Designing a minibinder against a DinB family protein

How can a small helical protein grip a surface that mixes oily side chains with polar groups? Methionine, leucine and tyrosine offer surface to bury, but any polar group covered along with them loses its contact with water and may need a new partner. That is the problem posed by this site, formed by helices and a loop of a DinB family protein from a Chitinophagaceae bacterium.

Target sequence: MIIMKNTHIKQYIHQLQQAYYGGNWLDEDMEKKLKKVNEQNAWIKPMGYVHSIAEVTSHLVVWRKELMERMKAAGPAKLTDESPDNWIPNEVLIKNGWVYLKKQLDDSQTELIAFLEQQDDAFLESIWSGNITYEWFVIGLVEHDIYHLGQIGLIYKMVIHDTITQYEPGKSEASKS

Starting binder: MREQYERLSPEERAIWSEILHKVINAGARSPEAMERAIAEAEARVADDPKLREIVAVMAEVLR

Co-folded model of the target and the binder:
Amino acid sequence: MIIMKNTHIKQYIHQLQQAYYGGNWLDEDMEKKLKKVNEQNAWIKPMGYVHSIAEVTSHLVVWRKELMERMKAAGPAKLTDESPDNWIPNEVLIKNGWVYLKKQLDDSQTELIAFLEQQDDAFLESIWSGNITYEWFVIGLVEHDIYHLGQIGLIYKMVIHDTITQYEPGKSEASKS
Amino acid sequence: MREQYERLSPEERAIWSEILHKVINAGARSPEAMERAIAEAEARVADDPKLREIVAVMAEVLR
Repeated sequence: MIIMKNTHIKQYIHQLQQAYYGGNWLDEDMEKKLKKVNEQNAWIKPMGYVHSIAEVTSHLVVWRKELMERMKAAGPAKLTDESPDNWIPNEVLIKNGWVYLKKQLDDSQTELIAFLEQQDDAFLESIWSGNITYEWFVIGLVEHDIYHLGQIGLIYKMVIHDTITQYEPGKSEASKS
Repeated sequence: MREQYERLSPEERAIWSEILHKVINAGARSPEAMERAIAEAEARVADDPKLREIVAVMAEVLR
């Protein structure tokens, strides 16, 4: 039997790169979806929806960090679905602004890819706890990106629908026209 | 949508929140899942004119 070296990890890296930077048939990726997000619209929770785009972005960052740490150190989970840091609220995130948060996501992507590029398929077979493998985490990161990419797109559609009627840019320029 | 949302009673807002969450979660998975969630929502709210209106606007916006 001939086993091609690192076929699985290379495939997952490719999927993470396509979901973030583009190159698939649908031309839908994180960079494209977030390009139109800004300081004015990142914080809006449209129509009673539970999250803003900023909150979803932070959620992606914290889970990327958590899962990388699990794969590096094999230590106990520091983040769970019930953790306050799972969904850091707008009121905390806005203090550093959207540009800073977007950079955290971009940096997390660079770090994740660089980390995985140093690993082989045997790394994926490692056990974190019980039956949970590192591969489960890596597949989960791919799925997490794709799911939240779709979610961000839908939130954005709702935000734009309402933003013109509810938002006043900068110094309330509405009176000028 | 804002005006339609603000007219909902507390009970109607609870139903709307559940519908919105389901539709967005389904749409994050696929367009086909979103359409099924919208159809389910339309059937669920058929007898409530305010919910019917906001669900129709949501469907137009998200498509």

All structures and outcomes here are computed from models of the interface, and none is measured. Each trial makes one or more swaps in the parent sequence, meaning the best binder so far.

What happens with Y5R? The binder's Tyr5, in its first helix, rests against Met47 in the target loop.

Result: The variant is predicted to bind more weakly, so Tyr5 stays. Arg5 finds no lasting contact, and the binder sits differently on the target. An aromatic ring probably suits the methionine better than a flexible, charged side chain does.

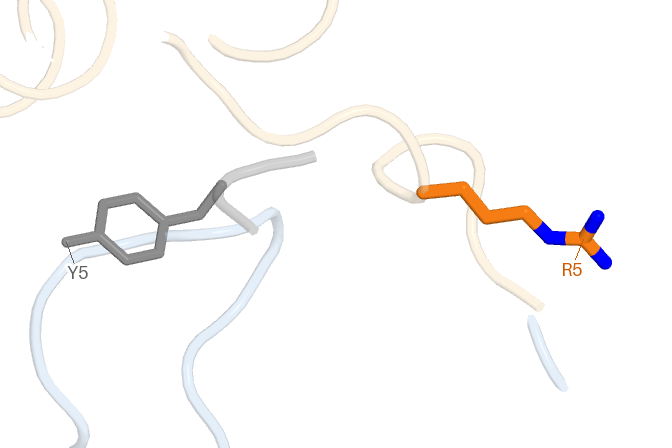
Y5R with the old binder laid onto the new pose, the old side chain gray and the new one orange; target residues, blue in close-ups, are too distant to appear here. The close-ups each come from a single predicted structure, whose polar contacts are dashed; the description keeps to bonds found in a majority of the models.

How does L20W+V61T fare? Leu20, in the binder's second helix, touches target Tyr49 and Met158, while Val61, in its fourth, lies against target Lys157, Met158 and His161.

Result: The pair comes out far behind in the prediction and is dropped. Trp20 keeps the old contacts, adds target Met47 and hydrogen bonds to the backbone of target Pro46. Thr61 hydrogen bonds to His161 but loses Lys157. The new bonds may not repay the extra bulk at one position or the polarity at the other.

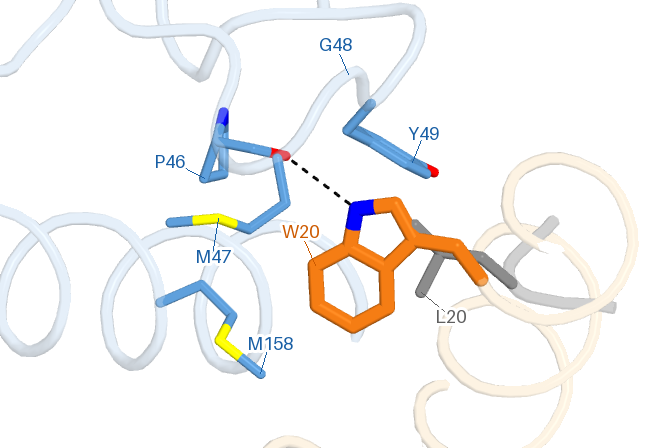
L20W beside target Pro46, Met47, Gly48, Tyr49 and Met158.

What about W16Y+A33E+V45I? The binder's Trp16, in the second helix, hydrogen bonds to the backbone of target Met47. Its Ala33 and Val45, in the third helix, have no regular target partner.

Result: These swaps are expected to reduce affinity greatly, and the parent sequence stands. The model cannot place the variant reliably, so no contacts point to a cause.

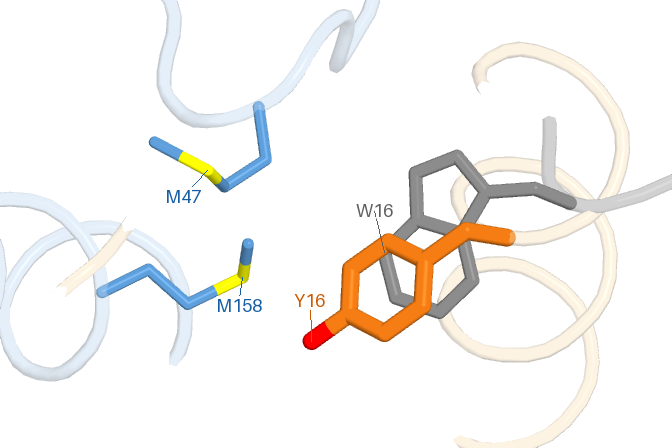
W16Y near target Met47 and Met158, with the variant laid onto the parent's pose.

What does R2L+L62Q do? Arg2, in the binder's first helix, touches target Met47 and Gln166. Leu62, in its fourth, nestles against target Leu154 and Met158, and its backbone hydrogen bonds to target Lys157.

Result: Much weaker binding is predicted, with no dependable placement, and neither swap is kept. Putting a polar glutamine on a hydrophobic patch is a plausible cost, though the loss of Arg2 could matter too.

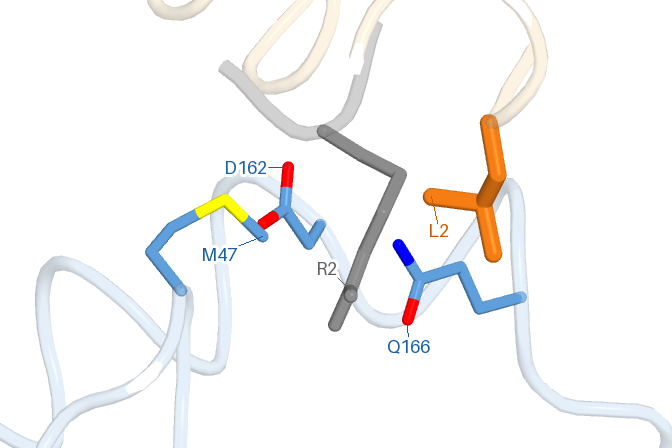
R2L near target Met47, Asp162 and Gln166, with the variant laid onto the parent's pose.

How does E12Q+K50G compare? The binder's Glu12, in the second helix, and Lys50, in the fourth, make no sustained contact with the target.

Result: This variant is predicted to bind more tightly and becomes the parent sequence. Neither new residue engages the target, although binder Leu20 now also reaches target Met47. Removing the two charges or adding a flexible glycine may adjust how the helices sit, but the contacts do not settle the cause.

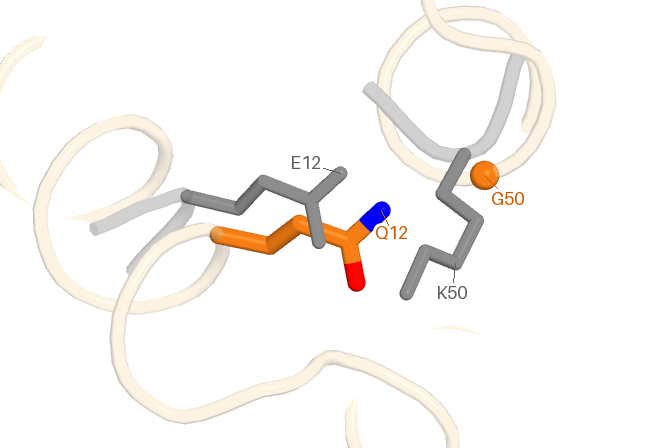
E12Q+K50G, with no target residue near enough to draw.

What follows from L20M+A37T+A59V? Binder Leu20 touches target Met47, Tyr49 and Met158. Ala37 and Ala59, in the binder's third and fourth helices, have no consistent target contact.

Result: The trio falls far behind in the prediction and is set aside. Met20 keeps leucine's partners and adds target Gly48, but binder Met34 loses target Leu154. Threonine and valine branch close to the backbone and suit helices less well than alanine, so they may share the blame.

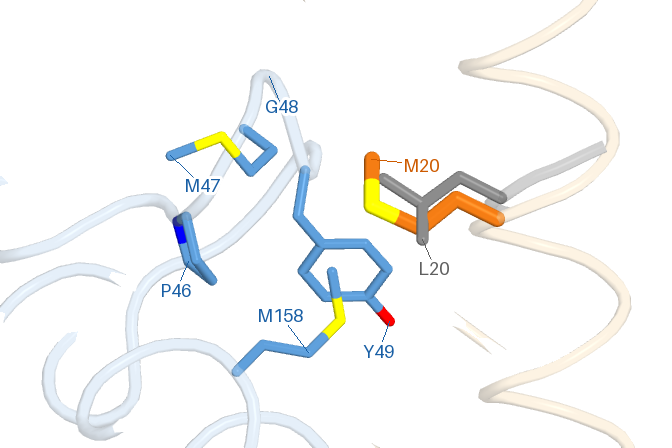
L20M beside target Pro46, Met47, Gly48, Tyr49 and Met158.

What does W16Y do alone? In the parent sequence, Trp16 leans on target Met47 and hydrogen bonds to its backbone.

Result: The swap is expected to enhance affinity and is carried forward. Tyr16 only grazes target Met47 and Met158, but binder Ser17 and Leu20 now meet target Gly48, with Ser17 hydrogen bonding to its backbone. Meanwhile, binder Met1 leaves target Met47 and His161, and binder Arg2 loses a salt bridge to target Asp162. The smaller ring may let the second helix settle closer to the loop, outweighing those losses.

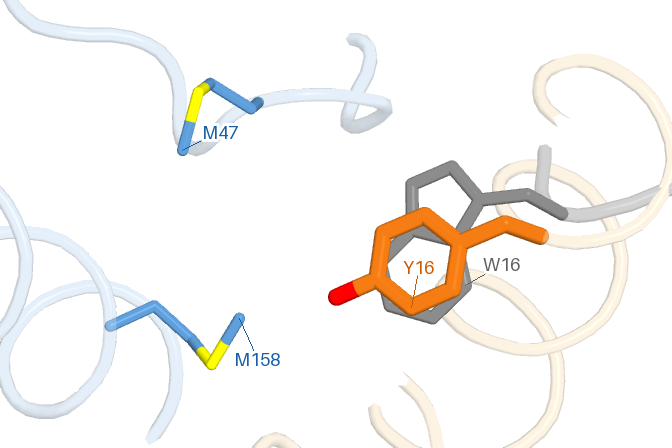
W16Y beside target Met47 and Met158.

How does H21N+N25Y turn out? In the binder's second helix, His21 touches target Tyr49 and Val50 and hydrogen bonds to the Val50 backbone, while Asn25 hydrogen bonds to target Tyr147.

Result: Predicted affinity is about the same, so the parent sequence stays. Asn21 keeps histidine's contacts and adds a bond to the backbone of target Gly48. Tyr25 lies against Tyr147 without the hydrogen bond. The effects may cancel, or both may be small.

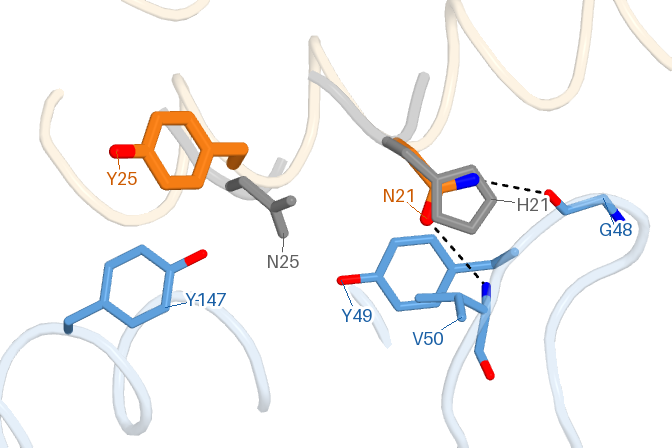
H21N+N25Y beside target Gly48, Tyr49, Val50 and Tyr147.

What about V45I by itself? Val45, in the binder's third helix, has no stable target contact.

Result: The variant comes out roughly level in the prediction and is not adopted. Ile45 also stays off the target, though binder Met1 regains target His161. The extra carbon seems to be tolerated.

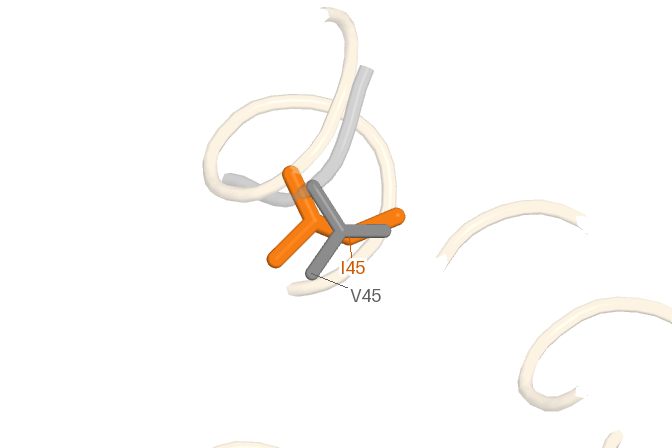
V45I, with no target residue close enough to show.

And A33E by itself? Ala33, in the same binder helix, also lacks a regular target partner.

Result: Little change in affinity is expected, and Ala33 stays. Glu33 forms no lasting target contact. None of the swaps in W16Y+A33E+V45I is thus harmful singly, so their joint setback may reflect the combination or the earlier parent sequence.

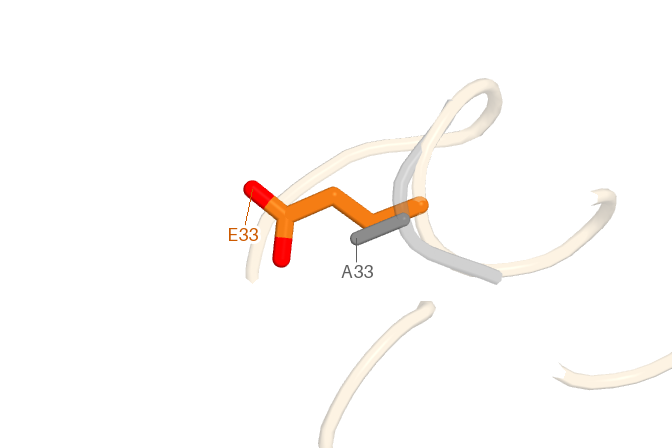
A33E, with no target residue within drawing range.

What happens with L20S+H21Q+R29G, all in the binder's second helix? Leu20 touches target Gly48, Tyr49 and Met158, His21 holds target Tyr49 and Val50, and Arg29 rests on target Tyr147.

Result: The variant is predicted to bind far more weakly and is discarded. Ser20 merely brushes Tyr49, Gln21 keeps its neighbours but lacks the bond to the Val50 backbone, and Gly29 loses Tyr147. Binder Ser17 also fits less closely against Gly48, while binder Met1 and Arg2 recover earlier contacts. Stripping so much packing from one helix probably costs more than the chain's end can repay.

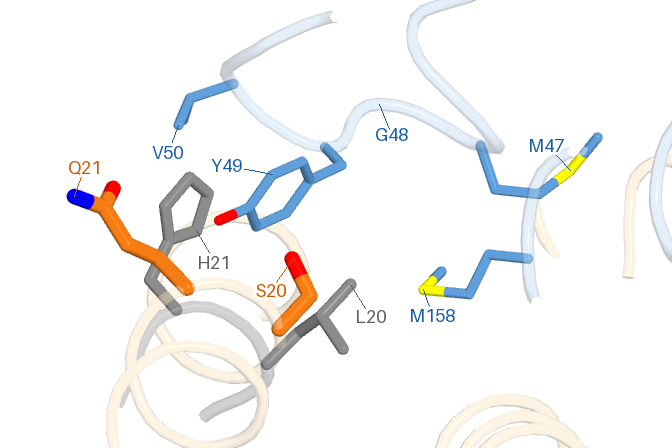
L20S+H21Q beside target Met47, Gly48, Tyr49, Val50 and Met158.

How does K22A+N25A+V61I fare? In the binder's second helix, Lys22 has no persistent target contact and Asn25 hydrogen bonds to target Tyr147. Binder Val61 sits against target Lys157, Met158 and His161.

Result: The variant comes out ahead in the prediction, and all three swaps enter the parent sequence. Ile61 keeps valine's partners, Ala25 only skims Tyr147, and Ala22 remains off the target. Binder Met1 gains target Met47, and binder Ile24 gains target Gln151. Isoleucine may fill its patch better and the alanines may steady their helix, but no single swap can be credited.

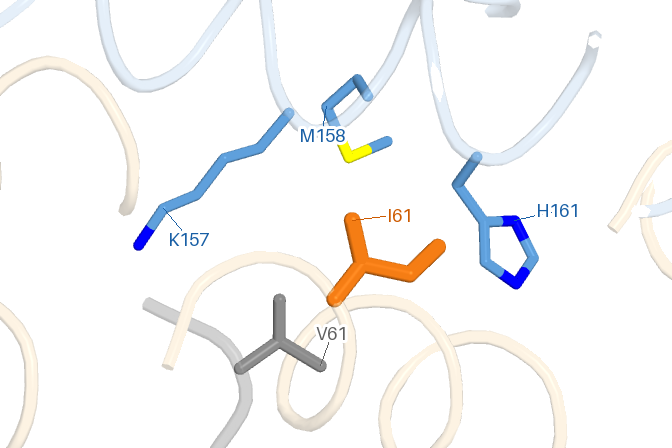
V61I beside target Lys157, Met158 and His161.

What does A28E do? Ala28, in the binder's second helix, sits against target Tyr147, Gly150 and Gln151.

Result: A large drop in affinity is predicted, so Ala28 remains. Glu28 touches Tyr147 and Gln151 but not Gly150, and binder Arg29 loses Tyr147. Having no side chain, the target glycine probably leaves a shallow hollow that suits a methyl group better than a long, charged one.

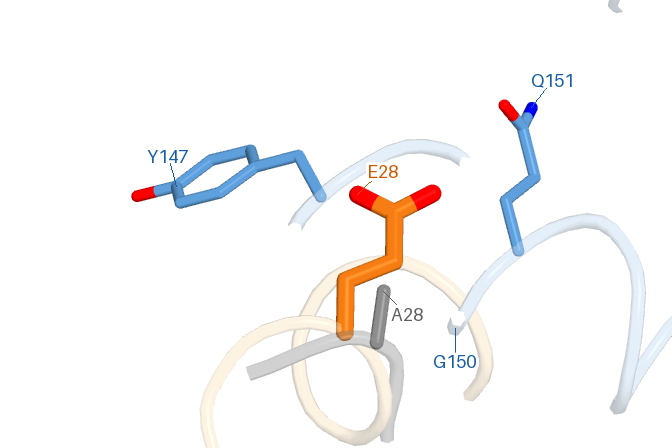
A28E beside target Tyr147, Gly150 and Gln151.

What about R2A+Y5L+A28L? Binder Arg2 touches target Met47, binder Tyr5 covers target Met47 and Gly48, and binder Ala28 faces target Tyr147, Gly150 and Gln151.

Result: This set lands far behind in the prediction and is dropped. No trustworthy bound arrangement emerges. Leucine may crowd the space at Gly150, but trimming the side chains around Met47 could also be responsible.

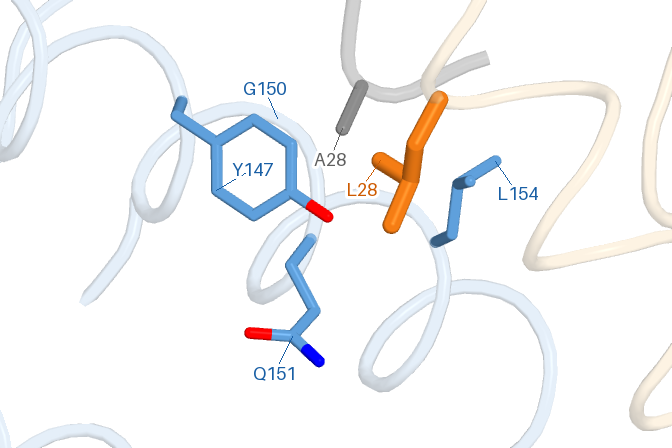
A28L near target Tyr147, Gly150, Gln151 and Leu154, with the variant laid onto the parent's pose.

How does S17K compare? Ser17, in the binder's second helix, touches target Gly48 and hydrogen bonds to its backbone.

Result: The swap is expected to reduce affinity, and serine stays. Lys17 still touches Gly48 but without the bond. Binder Tyr5 loses Gly48, while binder Tyr16 gains a bond to the backbone of target Met47. A short side chain with a hydroxyl likely fits this loop better.

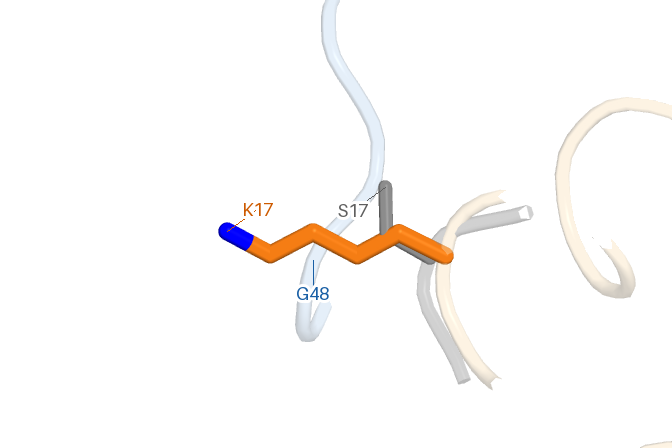
S17K beside target Gly48.

What follows from I61E+R63P? Binder Ile61 lies against target Lys157, Met158 and His161, and Arg63, at the binder's tail, just brushes Lys157.

Result: The variant is predicted to bind much more weakly and is not kept. Glu61 retains only His161, while the Pro63 backbone hydrogen bonds to Lys157. Glutamate forms no salt bridge with that lysine. Lost hydrophobic contact is the likely cost, though proline may contribute.

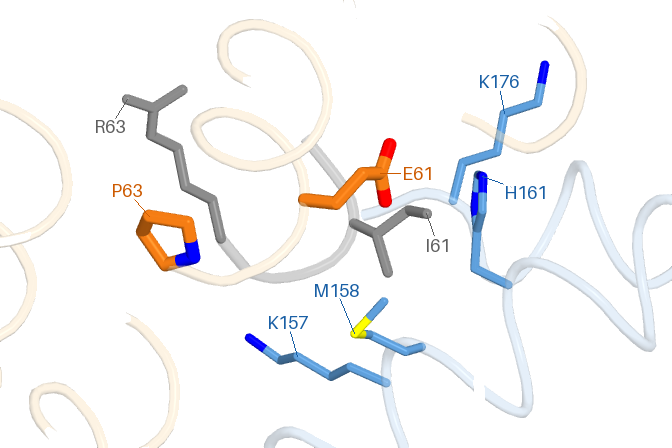
I61E+R63P beside target Lys157, Met158, His161 and Lys176.

What does M1L do? Met1, in the loop that begins the binder, touches target Met47.

Result: Predicted binding is essentially unchanged, and Met1 stays. Leu1 makes the same contact, suggesting that either hydrophobic side chain serves.

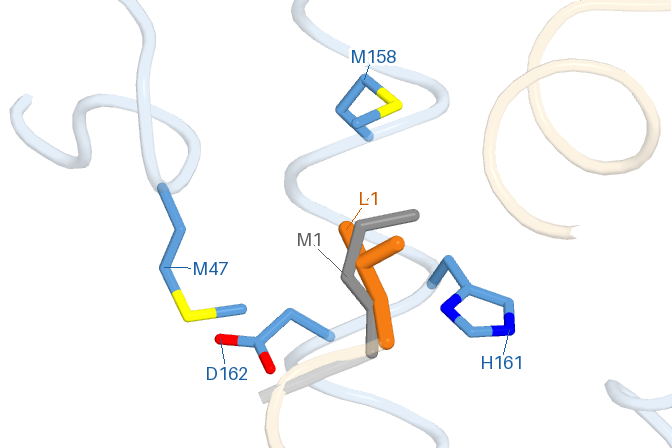
M1L near target Met47, Met158, His161 and Asp162.

The best design carries E12Q+W16Y+K22A+N25A+K50G+V61I. It comes out far ahead of the starting binder in the prediction, and its interface is modelled with confidence.

Final binder: MREQYERLSPEQRAIYSEILHAVIAAGARSPEAMERAIAEAEARVADDPGLREIVAVMAEILR

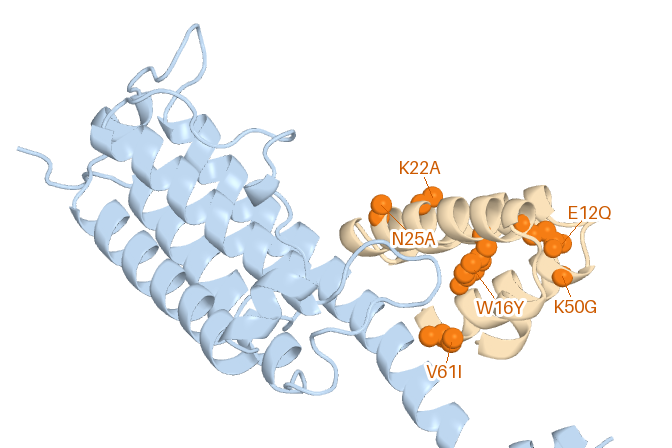
The whole final complex, with the target pale blue, the binder pale orange and the side chains that differ from the start as orange spheres.

The predictions favor a binder whose second helix spans the target's loop and helical face. At the loop, they favor binder Ser17 and His21 for bonding to the backbone of target Gly48 and Val50, an aromatic Tyr5 over target Met47, and tyrosine rather than tryptophan at binder position 16. The binder's medium-sized hydrophobic Leu20 and Ile24 bridge from target Tyr49 to Met158 and Leu154, respectively.

On the helical face, they favor a small Ala28 opposite target Gly150, Arg29 against target Tyr147, and hydrophobic Met34, Ile61 and Leu62 over the patch around target Leu154 and Met158. They argue against the charged replacements tried at binder positions 5, 17 and 28. Less certainly, since these swaps come only in groups, they also disfavor replacing Leu20, putting leucine at 28, or making 61 and 62 polar, even when a new hydrogen bond appears.